# Mutating a minibinder against nitroreductase

## The starting design

The starting design is a helical, 76-residue minibinder that rests its second and third helices against the target, a nitroreductase.

Target sequence: MPAPRWVAKANKISLNRFTKYVAPWAPGWAVVVHRGRKSGRTFRTPLWAFHRRNGFVIALTYGTSSDWVKNVLAAGGCELETRRRRYQLGDPVVFRDEDATDMPAFIRFMLRRVLKAPEFLKLDVVRELAPAG

Starting binder: DKMEAVKEAYDLAKEILAEILSNEEPDMEEIEKKVDKMIEIAEQNPDDRELRVFIAPLLSAIYIVIQKKAEEALQQ

The two are predicted to dock like this:
Amino acid sequence: MPAPRWVAKANKISLNRFTKYVAPWAPGWAVVVHRGRKSGRTFRTPLWAFHRRNGFVIALTYGTSSDWVKNVLAAGGCELETRRRRYQLGDPVVFRDEDATDMPAFIRFMLRRVLKAPEFLKLDVVRELAPAG
Amino acid sequence: DKMEAVKEAYDLAKEILAEILSNEEPDMEEIEKKVDKMIEIAEQNPDDRELRVFIAPLLSAIYIVIQKKAEEALQQ
């Protein structure tokens, strides 16, 4: 089934300007890099991720049934790009937190009141990667 | 002045989120215009770090809400 027209227009929103402005100034803005299990293609999914302890906690704004979550669980990890740094992450664990306690106030508000998304993915940092260049 | 820029950026974000959340098929052309305006507000005030820190989370939220709605539409 073809995507609705407004979805195609949403994909055209000025991604370059979003990325240029948002990435350096928006706390927690990150990109998960993951591979499709069927296609083998690399996909990039922007999301909210915050460094906690020796790893990251990622908000599952689409829930646990999304393709990127399935890909990360199947692979046992992913790469994460945030604040101009890259990480190899491993040991993914899904958990539920109705209060979004790992998130700062604005993100917590968005997850609890707007998105109604109480699920998260915790991953450990395996190592920091060299910049993609 | 700074208070006007903050208010304008905030009002734009509210209008965008209302459009996305209130409509089955949001008007993406209007949303793109308002997003561009929010970015222009930040770019026209390059020395105002507090303004950038205020606007960027709003833009990230807008992007996330759009992507969530688009994903939901593709699953229907």

Binder helix 2 runs along the target's Trp6, Ile13, Arg17 and Phe18. Helix 3 crosses an aromatic target surface that includes Trp25, Trp29, Trp48, Tyr62 and Phe106.

All structures and outcomes here are computed, not measured, with each mutation's effect inferred from how a structure prediction model rates the interface. Each candidate is built from and compared with the parent, the best design so far.

## Candidate 1: I39Q and K68Y

Binder Ile39 touches target Arg17, while Lys68 hydrogen-bonds to the backbone of target Thr61 and lies against Tyr62 and Leu115. The candidate ranks far worse and has no reliable placement. Losing either a hydrophobic contact or the flexible, charged donor could be responsible.

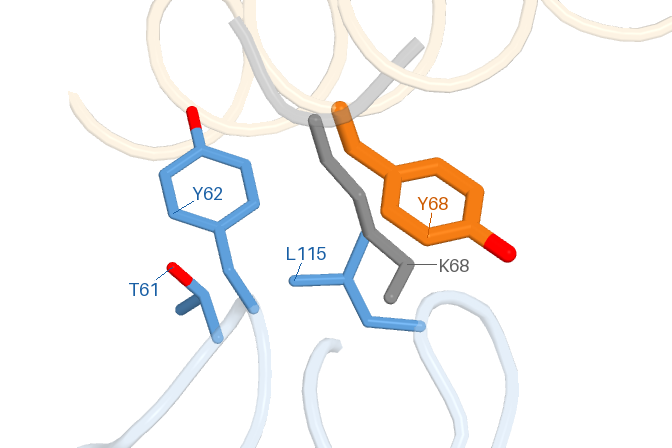
K68Y is shown with the old side chain in gray, the new one in orange, and target Thr61, Tyr62 and Leu115 in blue. Here and below, any dashes link polar atoms that lie close in one sampled model; the text counts only contacts that most of the models share.

## Candidate 2: L51I and L59W

Binder Leu51 has no consistent partner, whereas Leu59 sits against target Phe18 and Val22. Predicted affinity falls, and the binding mode becomes uncertain. Tryptophan may be too bulky for the space leucine fills.

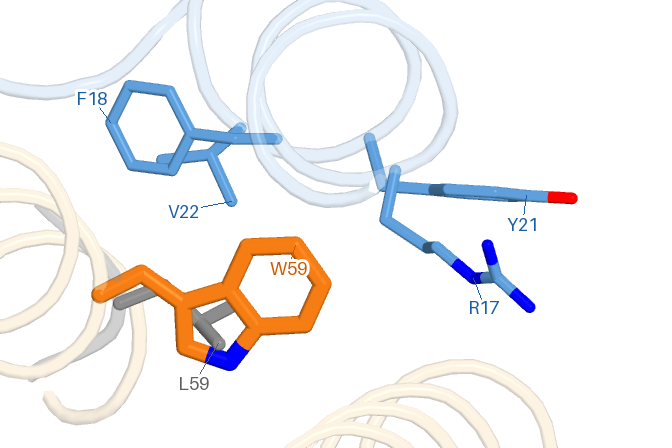
L59W is shown with target Arg17, Phe18, Tyr21 and Val22.

## Candidate 3: E24W and I39Y

Glu24, in a binder loop, grazes target Trp6, and Ile39 meets target Arg17. The pair is predicted to weaken binding greatly. No dependable structure shows which new ring is the problem, although both candidates that replace Ile39 fare badly.

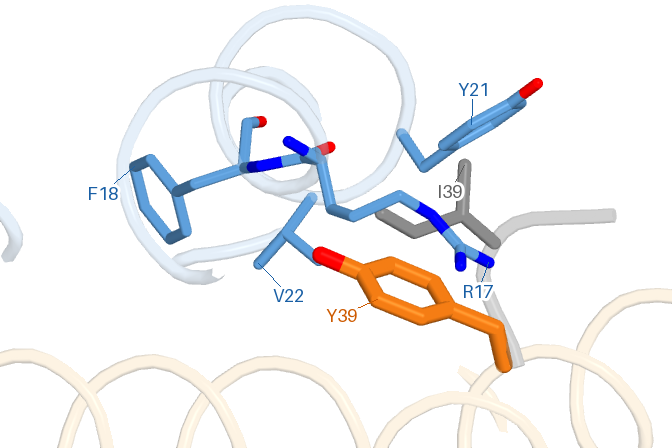
I39Y appears beside target Arg17, Phe18, Tyr21 and Val22.

## Candidate 4: S60M and A70V

On binder helix 3, Ser60 touches target Trp29 and hydrogen-bonds to Trp48, while Ala70 meets target Trp6 and Val7. This candidate ranks worse, with its position on the target unresolved. Losing the serine hydroxyl may matter, or branched valine may fit the helix poorly.

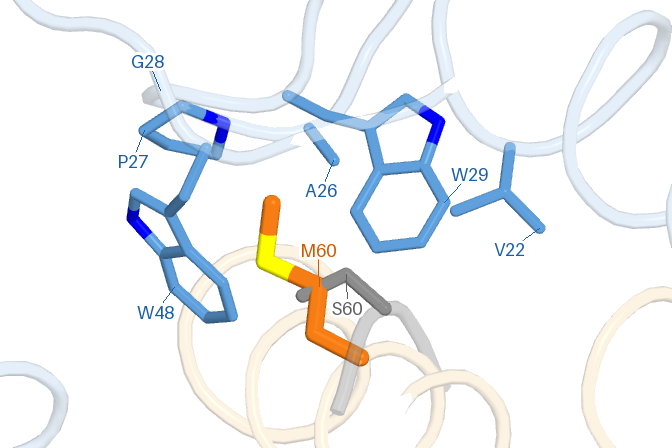
S60M is drawn among target Val22, Ala26, Trp29 and Trp48.

## Candidate 5: D36I and Q67W

Binder Asp36 forms a salt bridge with target Arg17, and Gln67 leans on target Tyr62. Predicted affinity falls.

Ile36 only brushes Arg17, while Trp67 reaches target Pro46 as well as Tyr62. Binder Tyr63 trades target Pro46 for Ile13, and binder Ala56 and Val65 gain target Val22 and Leu115, respectively. The added packing may not repay the lost salt bridge.

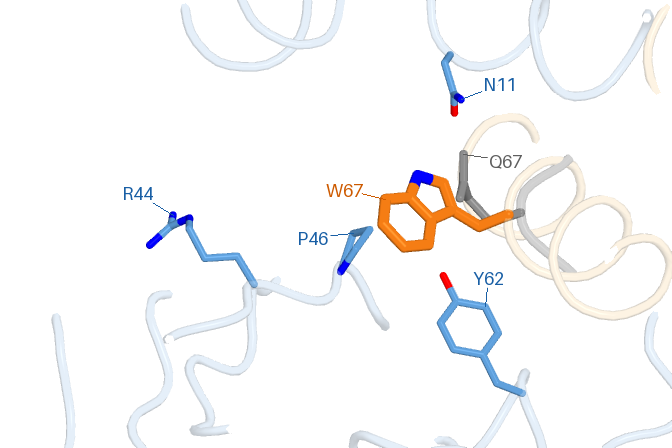
Q67W is shown with target Asn11, Arg44, Pro46 and Tyr62.

## Candidate 6: L59M and A61E

Binder Leu59 contacts target Phe18 and Val22, and Ala61 nestles against target Trp48, Phe106 and Met110. The candidate ranks far worse and cannot be placed reliably. Burying a carboxylate among those hydrophobic residues is a plausible cause, though L59M may contribute.

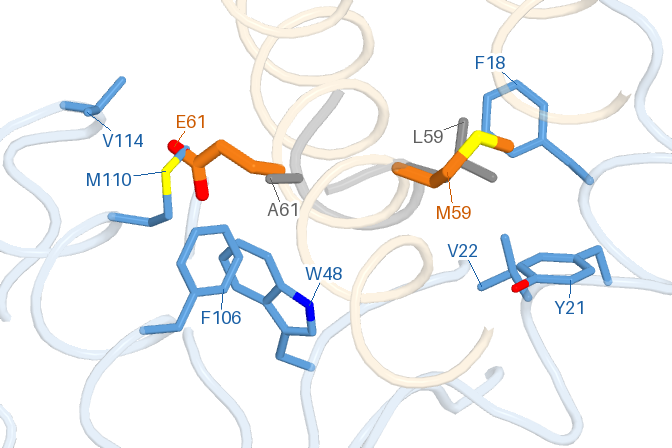
A61E and L59M are overlaid on the parent's pose, near target Phe18, Val22, Trp48, Phe106 and Met110.

## Candidate 7: K68R

The parent is still the starting design, whose Lys68 bonds to the target's Thr61 backbone and touches Tyr62 and Leu115. The mutation is predicted to strengthen binding.

Arg68 keeps that packing and now hydrogen-bonds to the backbone of Leu115. Its longer reach and broad guanidinium group probably suit the nearby carbonyls. K68R is carried forward.

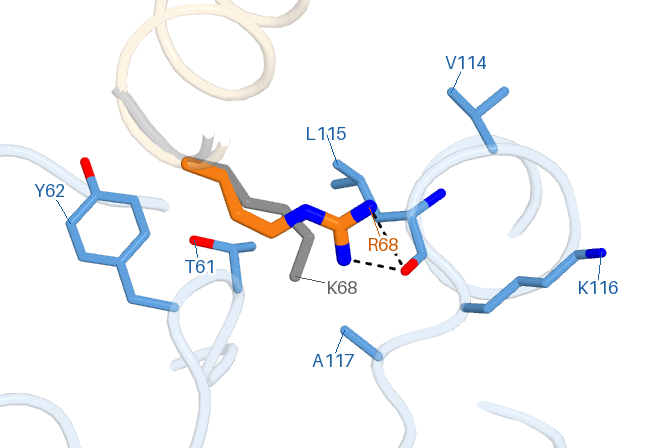
K68R appears with target Thr61, Tyr62, Val114 and Leu115.

## Candidate 8: L59V and I64L

In the new parent, Leu59 touches target Phe18, and Ile64 touches target Trp29, Trp48 and Thr61. Predicted affinity falls sharply, leaving no trustworthy pose. Both mutations preserve hydrophobicity, which suggests that shape matters at one or both sites.

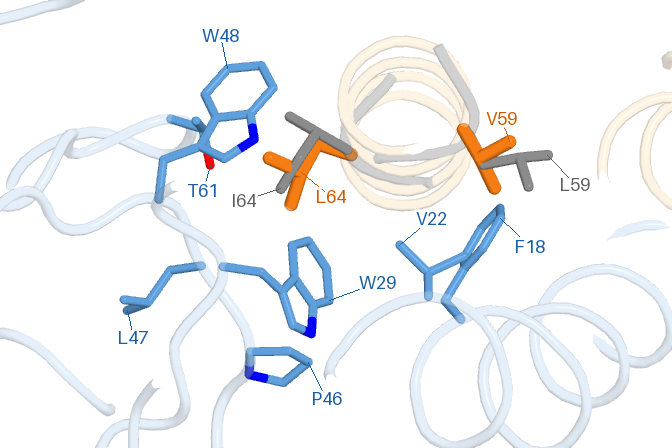
I64L and L59V are shown with target Phe18, Trp29, Trp48 and Thr61.

## Candidate 9: E43V and I66M

Glu43, on the parent's helix 2, packs against and hydrogen-bonds to target Tyr21, while Ile66 on helix 3 meets target Ala10. The pair ranks worse.

Val43 loses Tyr21, Met66 adds target Ile13 and Phe18, and binder Glu32 gains a salt bridge to target Arg17. The lost tyrosine interaction may outweigh these gains, but neither mutation is tested alone.

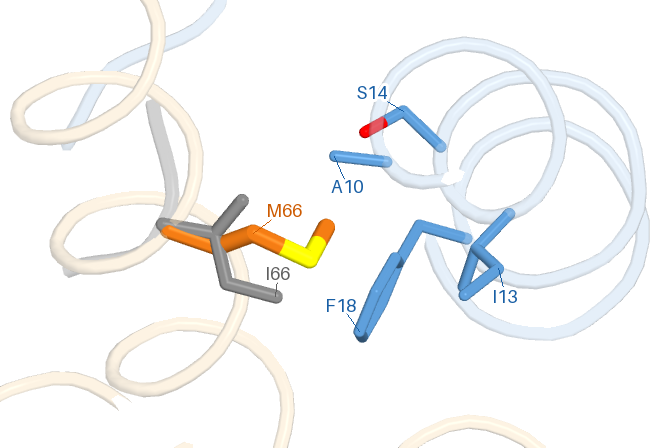
I66M is drawn beside target Ala10, Ile13, Ser14 and Phe18.

## Candidate 10: L59A and A61Q

Binder Leu59 rests on target Phe18, and Ala61 faces target Trp48, Phe106 and Met110. These mutations are predicted to weaken binding severely, and no clear arrangement emerges. Alanine may leave a gap at 59, while glutamine may crowd a polar amide into the site at 61.

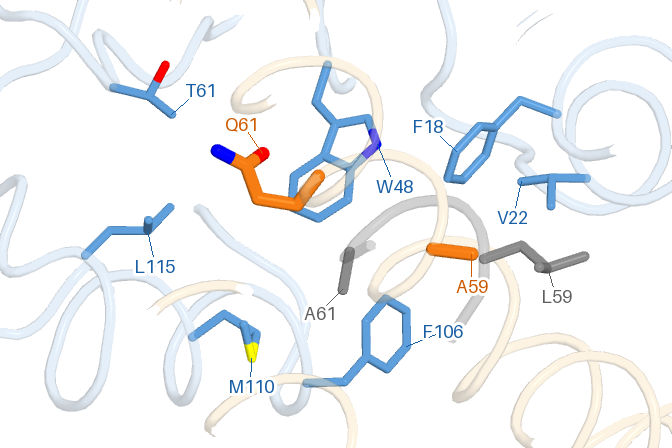
A61Q and L59A appear with target Phe18, Trp48, Phe106 and Met110.

## Candidate 11: R68A and Q75T

Binder Arg68 lies against target Tyr62 and Leu115, bonding to the latter's backbone; Gln75 makes no lasting contact. The candidate ranks far worse, with an uncertain pose. Truncating the arginine is the likelier cause, since alanine offers neither its reach nor its donors.

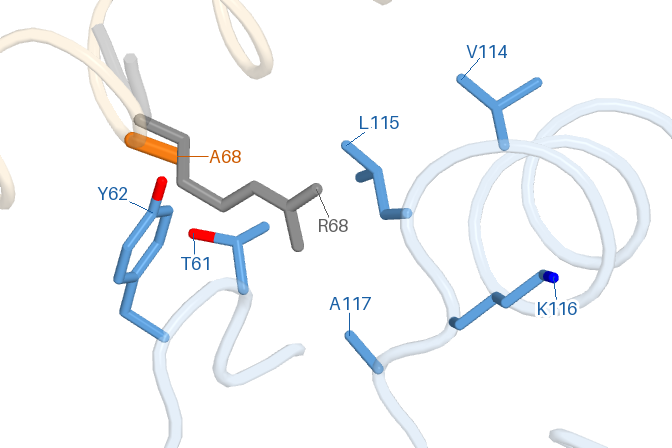
R68A is shown near target Thr61, Tyr62 and Leu115.

## Candidate 12: L59H and A61G

Binder Leu59 meets target Phe18, while the Ala61 methyl touches target Trp48, Phe106 and Met110. Predicted affinity falls steeply, and the binder has no convincing placement. Histidine adds polarity to a hydrophobic contact, and glycine removes packing and may loosen the helix; either could account for the fall.

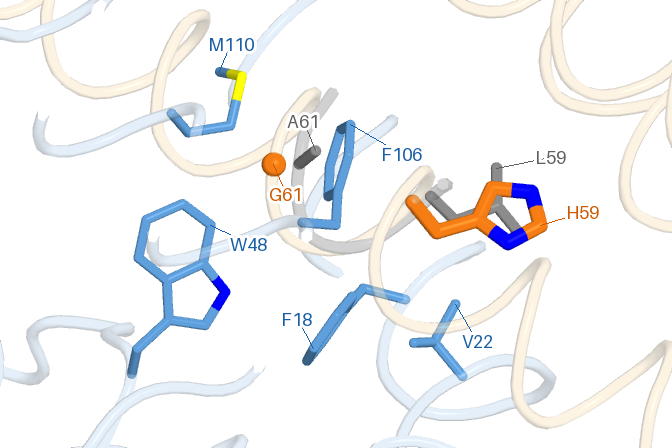
L59H and A61G are drawn with target Phe18, Val22, Trp48, Phe106 and Met110.

## Candidate 13: I66L and R68K

Binder Ile66 touches target Ala10, and Arg68 engages target Tyr62 and Leu115. This combination ranks worse.

Leu66 keeps Ala10, and Lys68 moves its backbone hydrogen bond from target Leu115 back to Thr61. Binder Glu32 gains a salt bridge to target Arg17. The result fits the preference for arginine in candidate 7, though I66L may share the cost.

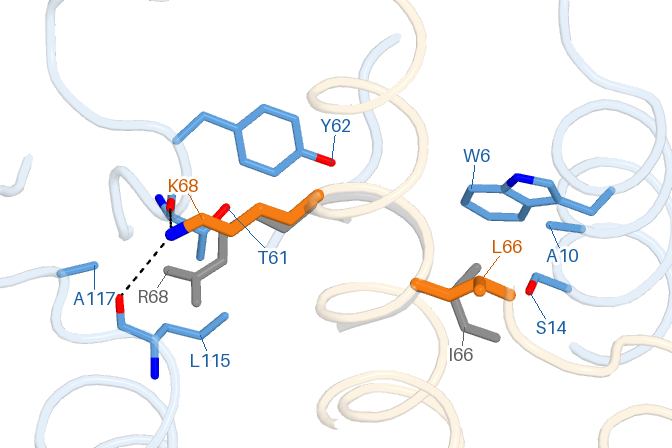
R68K and I66L appear beside target Ala10, Thr61, Tyr62 and Leu115.

## Candidate 14: Y63H

Tyr63, on binder helix 3, contacts target Ser14, Phe18, Trp29 and Pro46. Predicted affinity falls by a large margin.

His63 keeps those partners and adds a hydrogen bond to Ser14. Elsewhere, binder Glu43 loses target Tyr21, while binder Glu32 and Val35 gain target Arg17. The local contacts do not explain the fall; perhaps the smaller, more polar ring fills this aromatic site less well.

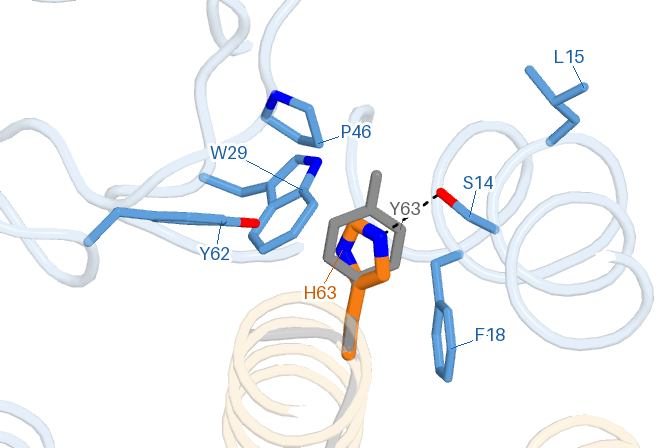
Y63H is shown among target Ser14, Phe18, Trp29 and Pro46.

## Candidate 15: M28I and P57T

Met28 on binder helix 2 touches target Trp6, Lys9 and Ala10, and Pro57 in helix 3 touches target Phe106. The candidate ranks better.

Both new residues keep the same partners. Binder Glu32 gains a salt bridge to target Arg17, Val53 gains target Pro27, and Ile66 loses target Ala10. Removing proline may relax the helix, or isoleucine may pack more firmly. Both mutations join K68R in the parent.

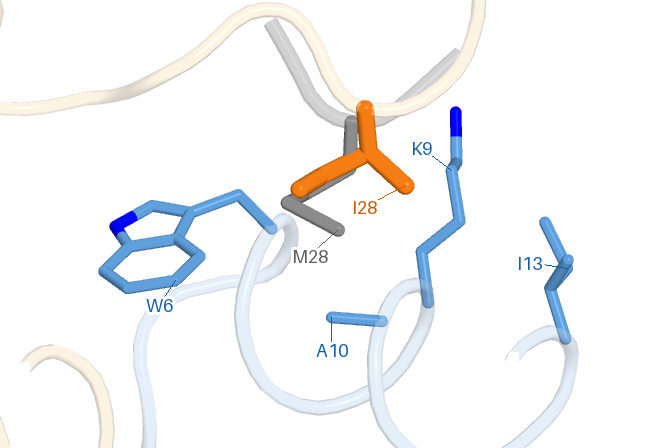
M28I is drawn with target Trp6, Lys9, Ala10 and Ile13.

## Candidate 16: E29S and Q67M

In this parent, Glu29 forms a salt bridge with target Lys9, and Gln67 skims target Asn11 and Tyr62. Predicted affinity is essentially unchanged, so the parent stays.

Ser29 and Met67 make only glancing contacts, while binder Ile66 and Leu74 pick up target Ala10 and Val7, respectively. The salt bridge may be worth little, or the added packing may offset its loss.

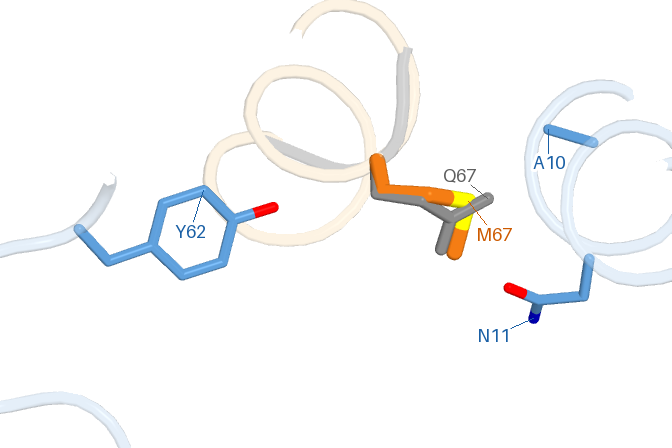
Q67M appears near target Ala10, Asn11 and Tyr62.

## Candidate 17: T57E and S60F

Binder Thr57 touches target Phe106, while Ser60 meets target Trp29 and hydrogen-bonds to Trp48. Together the mutations are predicted to strengthen binding.

Glu57 keeps Phe106 and adds target Pro27. Phe60 gives up the hydrogen bond but spans target Val22, Ala26, Trp29, Pro46, Leu47 and Trp48, as binder Tyr63 and Ile64 lose contact with Trp29. The rigid ring plausibly fills a hydrophobic hollow in a way methionine may not, although neither replacement at 60 is tested alone. Both mutations are kept.

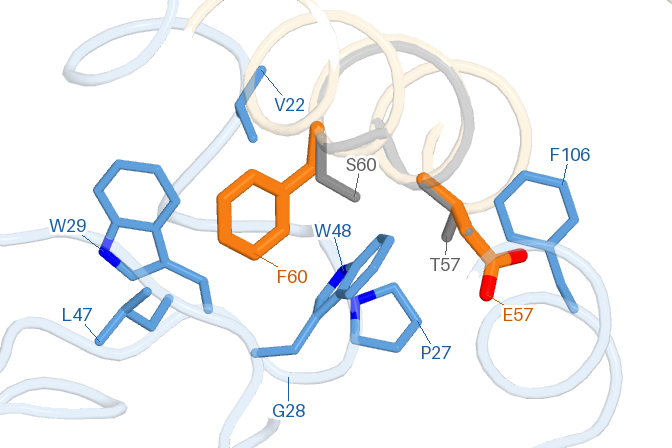
S60F and T57E are shown with target Val22, Pro27, Trp29, Trp48 and Phe106.

## The resulting design

Candidate 17 is the best overall and ranks far better than the start, with a confidently predicted interface. It carries M28I, P57E (by way of threonine), S60F and K68R.

Final binder: DKMEAVKEAYDLAKEILAEILSNEEPDIEEIEKKVDKMIEIAEQNPDDRELRVFIAELLFAIYIVIQRKAEEALQQ

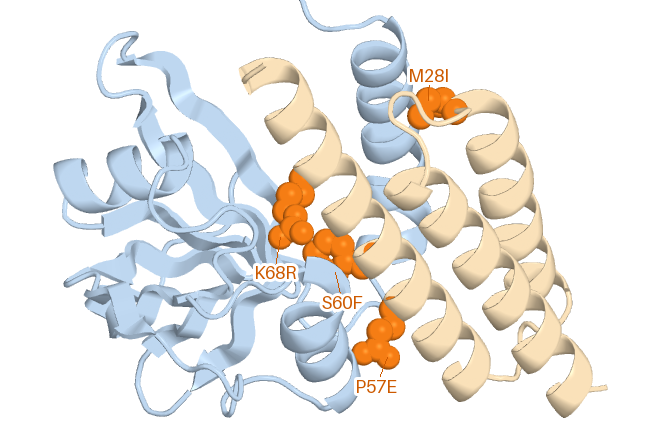
The whole final complex shows the target in pale blue, the binder in pale orange, and side chains that differ from the start as orange spheres.

## What this target wants from a binder

The predictions favor a closely fitted hydrophobic face on binder helix 3. The clearest evidence, from single mutations, supports tyrosine over histidine at 63 and arginine over lysine at 68, within reach of the target backbone. Paired mutations suggest phenylalanine at 60, a small alanine at 61, and the particular shapes of Leu59 and Ile64. Position 57 accepts threonine or glutamate in place of proline.

On binder helix 2, the favored design sets Ile28 against target Trp6 and surrounds target Arg17 with acidic Glu32 and Asp36 and aliphatic Ile39.

The predictions argue against larger polar residues or glycine at 61, replacing Leu59 or Ile39, and removing the charge at 36 or 68, though all of these come from paired mutations. Extra contacts alone are a poor guide, since several candidates gain them and still rank worse.